# Reshaping a minibinder against a BEN domain protein

The starting design is a helical minibinder of 94 residues that lays its second and third helices against BEN domain-containing protein 5-like, from Clupeocephala.

Target sequence, possibly a single domain of the protein: MEKKDGKIHIGTDIWLREEVWRKIDSTTKDSLFVKELAVAIWGTAELMGRSVSGKDCPSKTTEAKPPLTPCKLGTVKECFRGWLIKQNMEKTEREKREKLSGYLISQKIQDLLKKGKKQLK

Starting binder sequence: SSEAYALAFLEAFLDAIEEVVEQYEDEDEDYYNHFQDAKNLFYDVVEDGDLDFAFEIIDLMYEGISSKYEDYEDDMDYLKKMYRKFKKVRRKYQ

This is the structural model for those sequences.
């Protein structure tokens, strides 16, 4: 991974502070890796304003939230794959675990929205 | 067998979780659609015989809905009881 000015290039045009990446990369749980990486890439405010796929609600008006940026989502998936490989995970198993990325990010978005509501009290 | 019992329980717990998610689908269709992806993965994992990963997926699902629907006490009371049994079943299997 390329390093420059205290930052690490993690994909596309995305650079994280080295200490942020090191903390994420050192985690031992799939779910925590994906969720914390999403926060590092988008930030809490942007995540709270988006949905993962941006699907319309067929039983409601057309007020769907905009989707996560496809290239940033791709960067999460590539970093997660690399992390799973470092765990010496067999290819078939890591490919299955990669399919959880959208679900895990959706869970993180819901957790952030829940925390935001509690803070309004 | 212990595997057959564990699988039957996991499918019952998944069904109970999905019932809550479906009840509130209109509130968050994006979450519902990603939940369906996790459910499809669960059945793929079971078909491959990887019950350890199947337990992990169900644990992730419960973690998500317990946070998302924390204030929906009526819906969550039954699932909390199932989660206590889930932990026992997982220990016996492993």
């Amino acid at each position: 991974m390329e390093k420059k000015d205290g930052k690490i290039h993690i994909g596309t045009d995305i650079w994280l502070r080295e200490e942020v990446w090191r903390k994420i990369d050192s985690t031992t749980k799939d779910s925590l890796f994906v969720k914390e990486l999403a926060v590092a890439i988008w930030g809490t405010a942007e995540l709270m304003g988006r949905s993962v796929s941006g699907k319309d609600c067929p039983s409601k008006t057309t007020e769907a939230k905009p989707p996560l940026t496809p290239c940033k989502l791709g960067t999460v998936k590539e970093c997660f794959r690399g992390w799973l490989i470092k765990q010496n995970m067999e290819k078939t198993e890591r490919e299955k675990r990669e399919k959880l990325s959208g679900y895990l990010i959706s869970q993180k978005i819901q957790d952030l929205l829940k925390k935001g509501k509690k803070q309004l009290k | 067998s212990s595997e057959a019992y564990a699988l039957a329980f996991l499918e019952a717990f998944l069904d109970a979780i999905e019932e809550v998610v479906e009840q509130y689908e209109d509130e968050d269709e994006d979450y519902y659609n990603h939940f369906q992806d996790a459910k499809n993965l669960f059945y793929d994992v079971v078909e491959d015989g990887d019950l350890d990963f199947a337990f992990e997926i169900i644990d992730l699902m419960y973690e998500g809905i317990s946070s998302k629907y924390e204030d929906y006490e009526d819906d969550m009371d039954y699932l909390k009881k199932m989660y206590r049994k889930f932990k026992k079943v997982r220990r016996k299997y492993q």

On binder helix 2, Y31, H34, F35 and A38 gather around target Y103, while binder D30 hydrogen-bonds to the backbone of a target loop at V52 and S53. Binder L41, F53 and L60 surround target L100. Farther out, binder D48, E56, E70 and D71 form salt bridges with target K96, R97, K118 and K114, respectively.

All structures and effects on binding here are computed, not measured, and may be mistaken. Mutations always refer to the binder, and each design is built from and compared with the working design, the best one so far.

## The charged rim and the patch around target L100

The first design combines D48Q and D71Q, and predicted binding is reduced. Both mutations replace a negative carboxylate with a neutral amide. At position 48 the salt bridge to target K96 becomes a hydrogen bond, and at 71 the bridge to target K114 dwindles to a glancing contact. Binder D50 takes over the pairing with K96, but binder E56 loses target R97. Weaker charge pairing is a plausible cause, though neither mutation can be blamed alone.

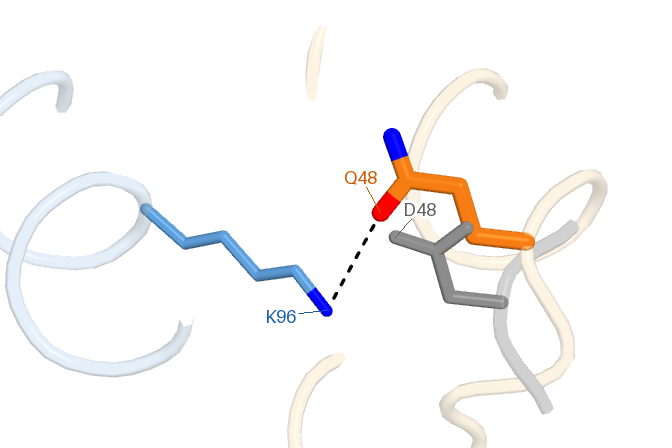
D48Q beside target K96, with the old side chain in gray, the new one in orange and the target in blue. Throughout, dashed lines are the polar contacts of just the one model drawn; some don't hold up in repeat predictions, and the text doesn't count them.

With F53L alone, the modelled interface deteriorates. The phenylalanine on helix 3 lies against target K96, R97 and L100, whereas the smaller leucine reaches K96, K99 and L100. The binder shifts, picking up polar contacts elsewhere but losing the hydrogen bond from its D30 to the backbone of target V52. The broad ring may help hold the binder in register, and the starting design is kept.

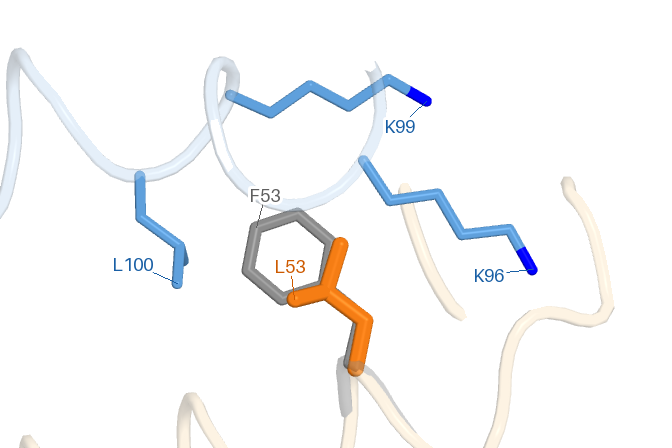
F53L with target K96, K99 and L100, the old binder laid onto the new pose.

S67T brings a predicted gain. Serine, late in helix 3, only grazes target D111 and K114, while threonine rests against both. Its extra methyl group probably fills a small gap without sacrificing the hydroxyl in these polar surroundings. This becomes the working design.

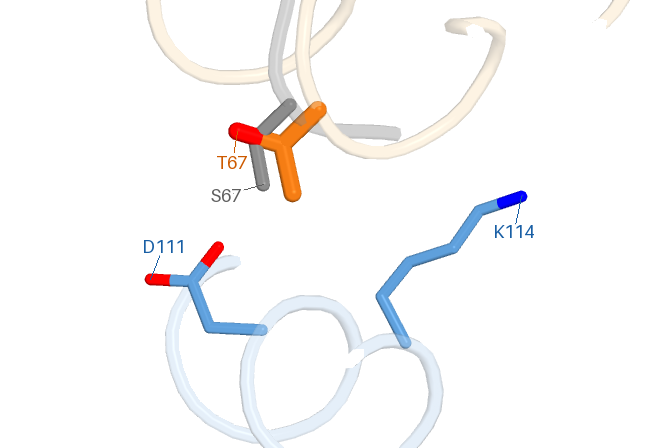
S67T next to target D111 and K114.

F53L is tried again, now alongside T67, and is expected to give a weaker binder. Leucine keeps target K96 and L100 but lets go of R97. As before, the binder shifts, and its D28 and D30 lose their hydrogen bonds to target Q110 and V52. A modest change in one side chain can thus be felt across the interface.

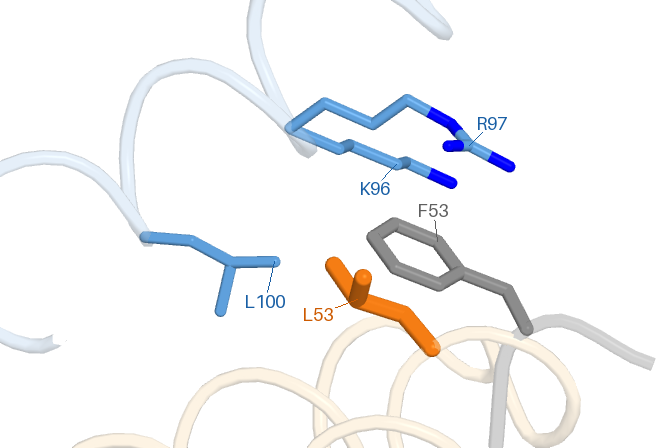
F53L among target K96, R97 and L100.

## The target helix around Y103 and the neighboring loop

Combining Y31M, E56K and D71E causes a large predicted loss. The binder can no longer be placed reliably, so only the old contacts offer clues. Y31 lay against target Y103 and Q110, and D71 paired with target K114. E56 sat between target D30 and R97, where a lysine might suit the acid but repel the arginine. Any of these changes could contribute, and none is kept.

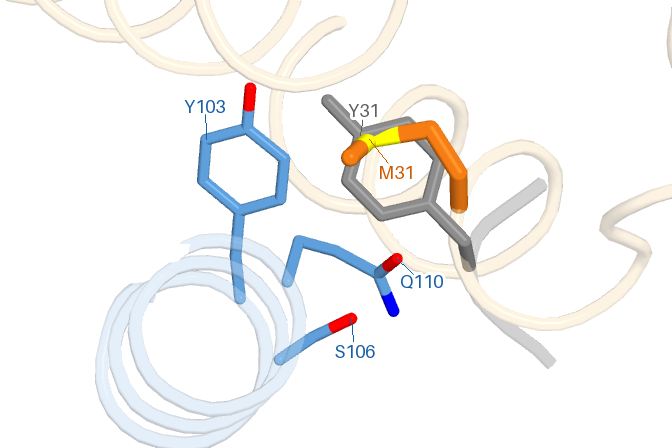
Y31M with target Y103, S106 and Q110, the variant laid onto the earlier design's pose.

The next design carries D28N, E29A and F53S, and its modelled interface deteriorates sharply. The binder adopts a different pose. Position 28 gives up its hydrogen bond to target Q110, and position 29 leaves target D56 and C57 for a faint contact with target T62. Serine at binder position 53 merely brushes target K96 and K99. It seems too small and polar to replace the ring, although its share of the loss is unknown.

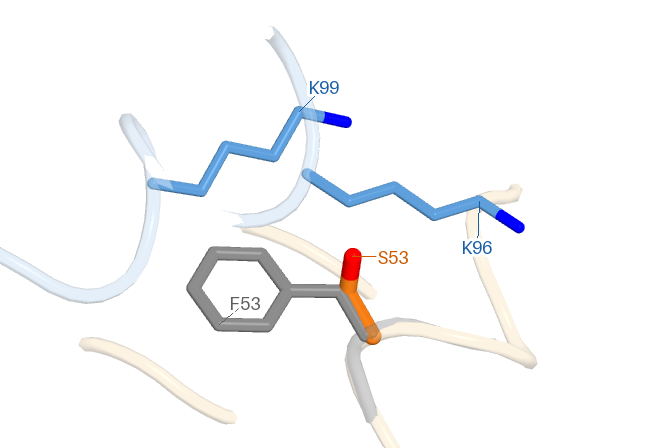
F53S near target K96 and K99, the old binder laid onto the new pose.

With Y31S, L41W and E56Y together, predicted binding is reduced. Serine at 31 still meets target Q110 but loses Y103. Tryptophan at 41 touches the same target residues as leucine, K96, K99 and L100, so its bulk finds no new partner. Tyrosine at 56 hydrogen-bonds to target D30 and lies against R97 and L100, at the price of the R97 salt bridge. The pose shifts, and the new contacts apparently fail to repay those lost.

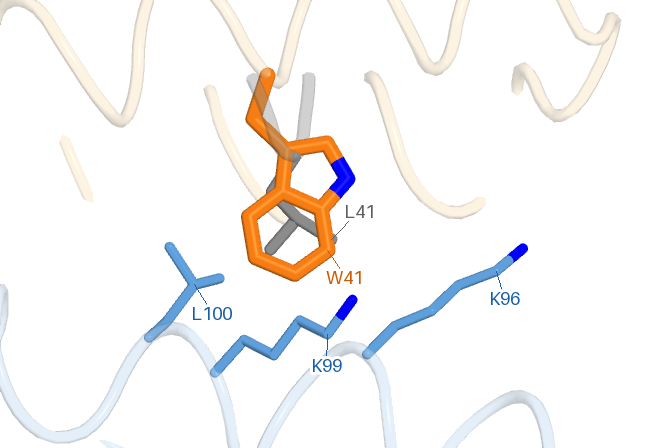
L41W against target K96, K99 and L100.

D30L on its own is expected to make a much weaker binder. The aspartate nestles against target S51 and V52 and hydrogen-bonds to the backbone of V52 and S53. A leucine side chain cannot make such bonds, and it only skims target R50. Binder H34 also loses its hold on the loop. Because this mutation comes alone, it is good evidence that binder D30 acts as a polar anchor.

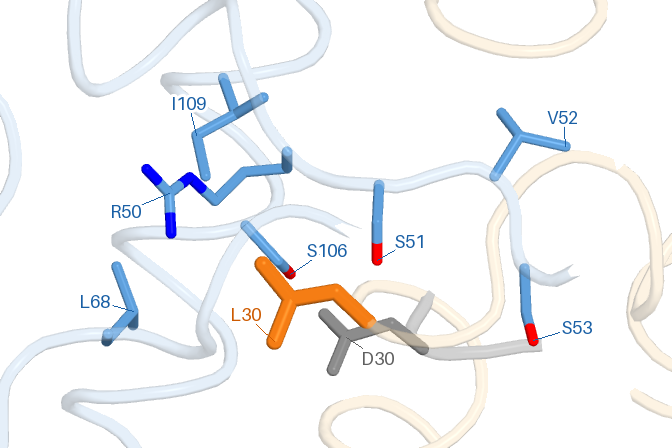
D30L by target R50, S51, V52 and S53.

## The flanks of the interface and the middle of helix 2

D26H, F53E and T67Y together greatly reduce predicted binding. No dependable arrangement of the two chains emerges. D26 had only a marginal contact with target K60, but F53 covered target L100 and T67 fitted against target D111 and K114. A charge beside that leucine, or a bulky ring where threonine sufficed, could each be disruptive. The working design still carries only S67T.

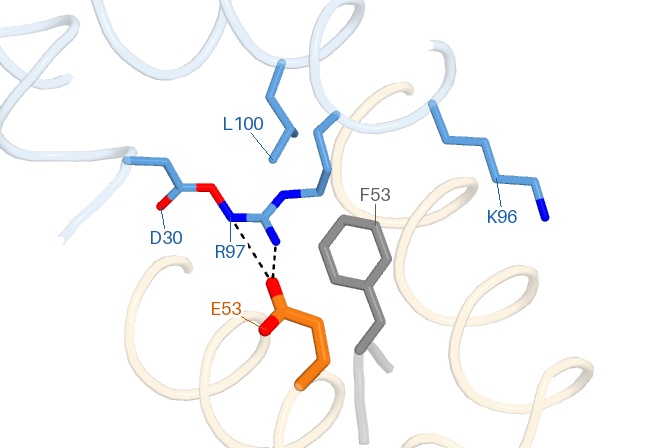
F53E with target D30, K96, R97 and L100.

D74E leaves predicted binding essentially unchanged. The position is on helix 4, and neither side chain makes lasting contact with the target. Lengthening an acid away from the interface would be expected to matter little, and the mutation is not carried forward.

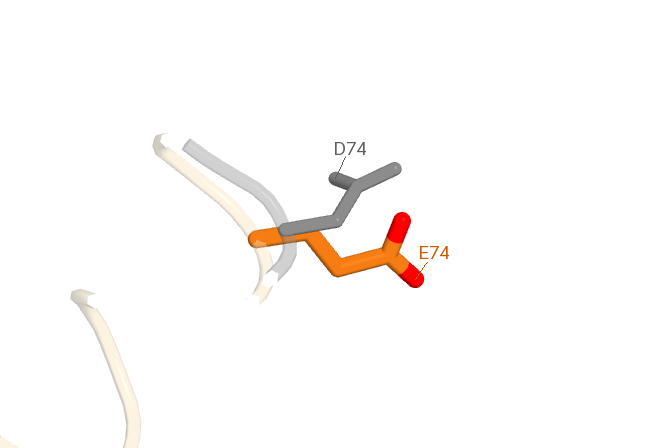
D74E, with no target residue close enough to be drawn.

When D28S, H34Q and D44E are made together, the modelled interface improves. Serine at 28 preserves the hydrogen bond to target Q110. Glutamine at 34 drops the histidine's hydrogen bond to target S53, but stays against target V52, G102 and Y103 and adds S106. At 44, where aspartate scarcely reached target K99, the longer glutamate forms a salt bridge.

Nearby, binder D30 gains a hydrogen bond to target S53, and binder Y31 spreads onto target S106 and Q107, although binder T67 slips off target K114. Both the new bridge and a closer fit of helix 2 may contribute. All three mutations enter the working design.

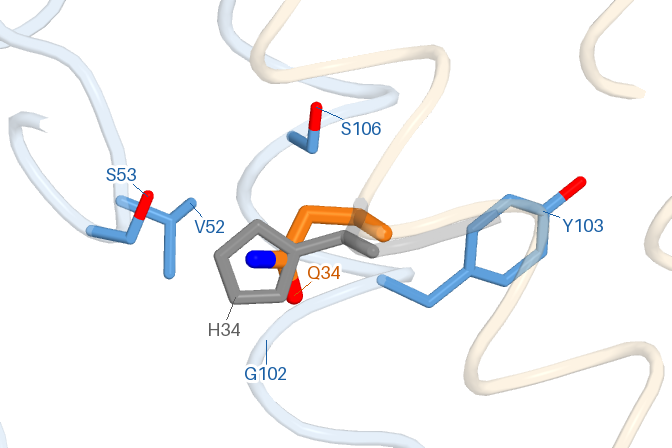
H34Q among target V52, S53, G102, Y103 and S106.

## Along the target helix from E93 to K118

On this new background, F53L makes no appreciable difference to predicted binding. Leucine now retains target K96 and R97 and loses L100. In both earlier attempts it lost R97 and the binder moved, so the revised binder may be better able to tolerate a smaller side chain here. The cost of a mutation depends on the sequence around it. F53 stays.

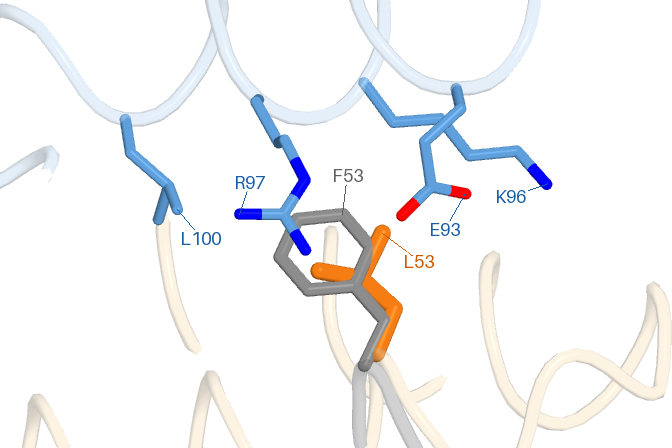
F53L with target E93, K96, R97 and L100.

The E70S design is expected to bind about as well as the working design. This loop glutamate leans on target K114 and pairs with K118, while serine keeps only a light touch on K114. Salt bridges at an exposed edge often contribute little because water competes for both charges, which may be the case here. The mutation is set aside.

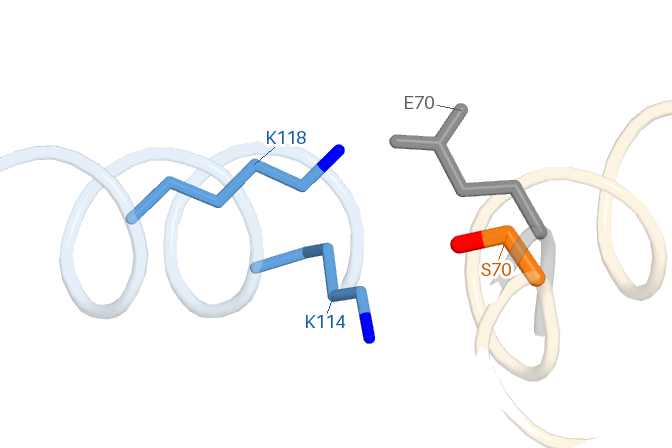
E70S near target K114 and K118.

Pairing L41V with D50N yields a predicted gain. Valine keeps the leucine's contacts with target K96, K99 and L100. In the loop after helix 2, D50 sat close to the similarly negative target E93, and asparagine turns that encounter into a hydrogen bond. Binder E44 and V45 also settle against target K96, and binder F53 against target E93. Less repulsion and less bulk may both let the surfaces close up, and the pair joins the working design.

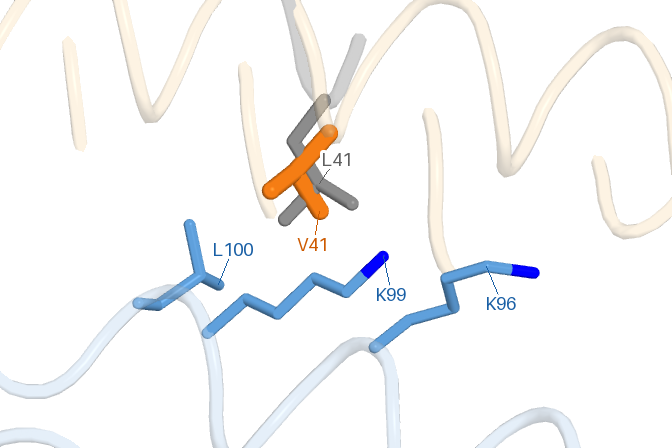
L41V against target K96, K99 and L100.

After D48L, K68R and E70D, predicted binding is about the same. Leucine at 48 forfeits the salt bridge to target K96, aspartate at 70 falls out of steady contact, and binder D71 loses its bridge to target K114. In return, position 68 trades a hydrogen bond with target Q110 for one to the backbone of Q107 and a salt bridge with D111, while binder E44 pairs with target K96. The changes seem to cancel, and the working design stands.

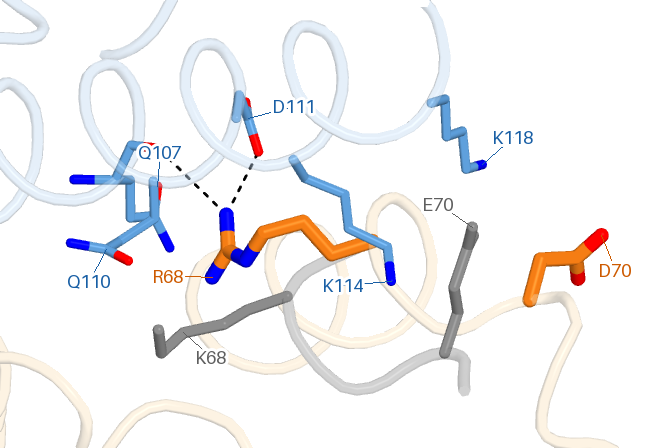
K68R and E70D with target Q107, Q110, D111, K114 and K118.

A design with D30S, F35L and F53Y is expected to be a weaker binder. Serine at 30 loses the aspartate's hydrogen bonds and hardly reaches target S51 and S53. Leucine at 35 still meets target Y103, but tyrosine at 53 keeps only target R97, giving up E93, K96 and L100. Binder Y31 gains a hydrogen bond to target Y103, apparently too little to compensate. These mutations are not kept.

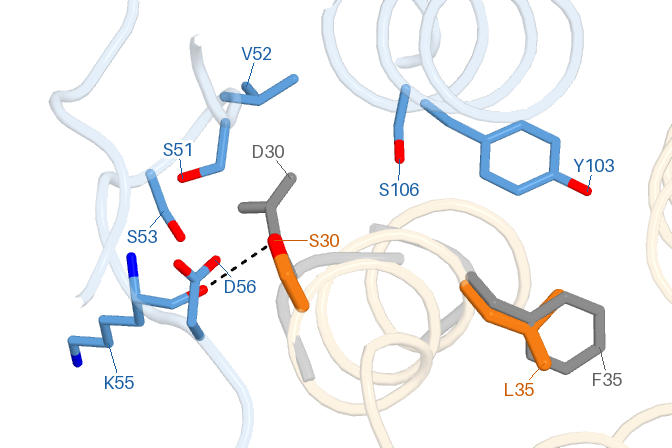
D30S and F35L with target S51, V52, S53, Y103 and S106.

## The interface as a whole

The best design overall carries D28S, H34Q, L41V, D44E, D50N and S67T. It is expected to be a much stronger binder than the starting design, and its interface is modelled with confidence.

Final binder sequence: SSEAYALAFLEAFLDAIEEVVEQYEDESEDYYNQFQDAKNVFYEVVEDGNLDFAFEIIDLMYEGISTKYEDYEDDMDYLKKMYRKFKKVRRKYQ

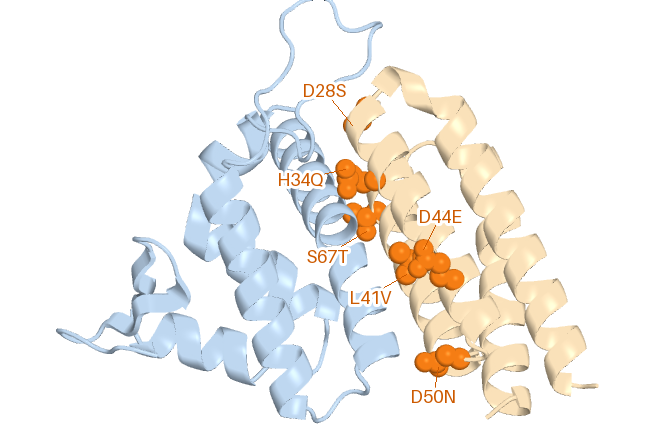
The whole final complex, with the target in pale blue, the binder in pale orange and the side chains that differ from the start as orange spheres.

The predictions favor an aspartate at binder position 30, hydrogen-bonded to the target loop at V52 and S53. Beside it, the best design surrounds target Y103 with aromatic Y31 and F35, polar Q34, small A38 and nonpolar M61. Both designs that replace Y31 fare worse, though each has other mutations too. At binder position 53, phenylalanine is the most dependable cover for target L100 and the long side chains of K96 and R97, with leucine tolerated in only one background.

Around this core, the predictions favor modest adjustments to the binder: threonine at 67 and, as parts of combined changes, serine at 28, valine at 41, a glutamate at 44 that reaches target K99, and a neutral amide at 50 facing target E93. Acids suit the target's lysines, but individual salt bridges can be traded, and the one to target K118 appears dispensable. The changes to avoid, by these predictions, are removing the hydrogen bonds at position 30, placing a small polar or charged residue at 53, and neutralizing rim acids together without enough compensating contacts.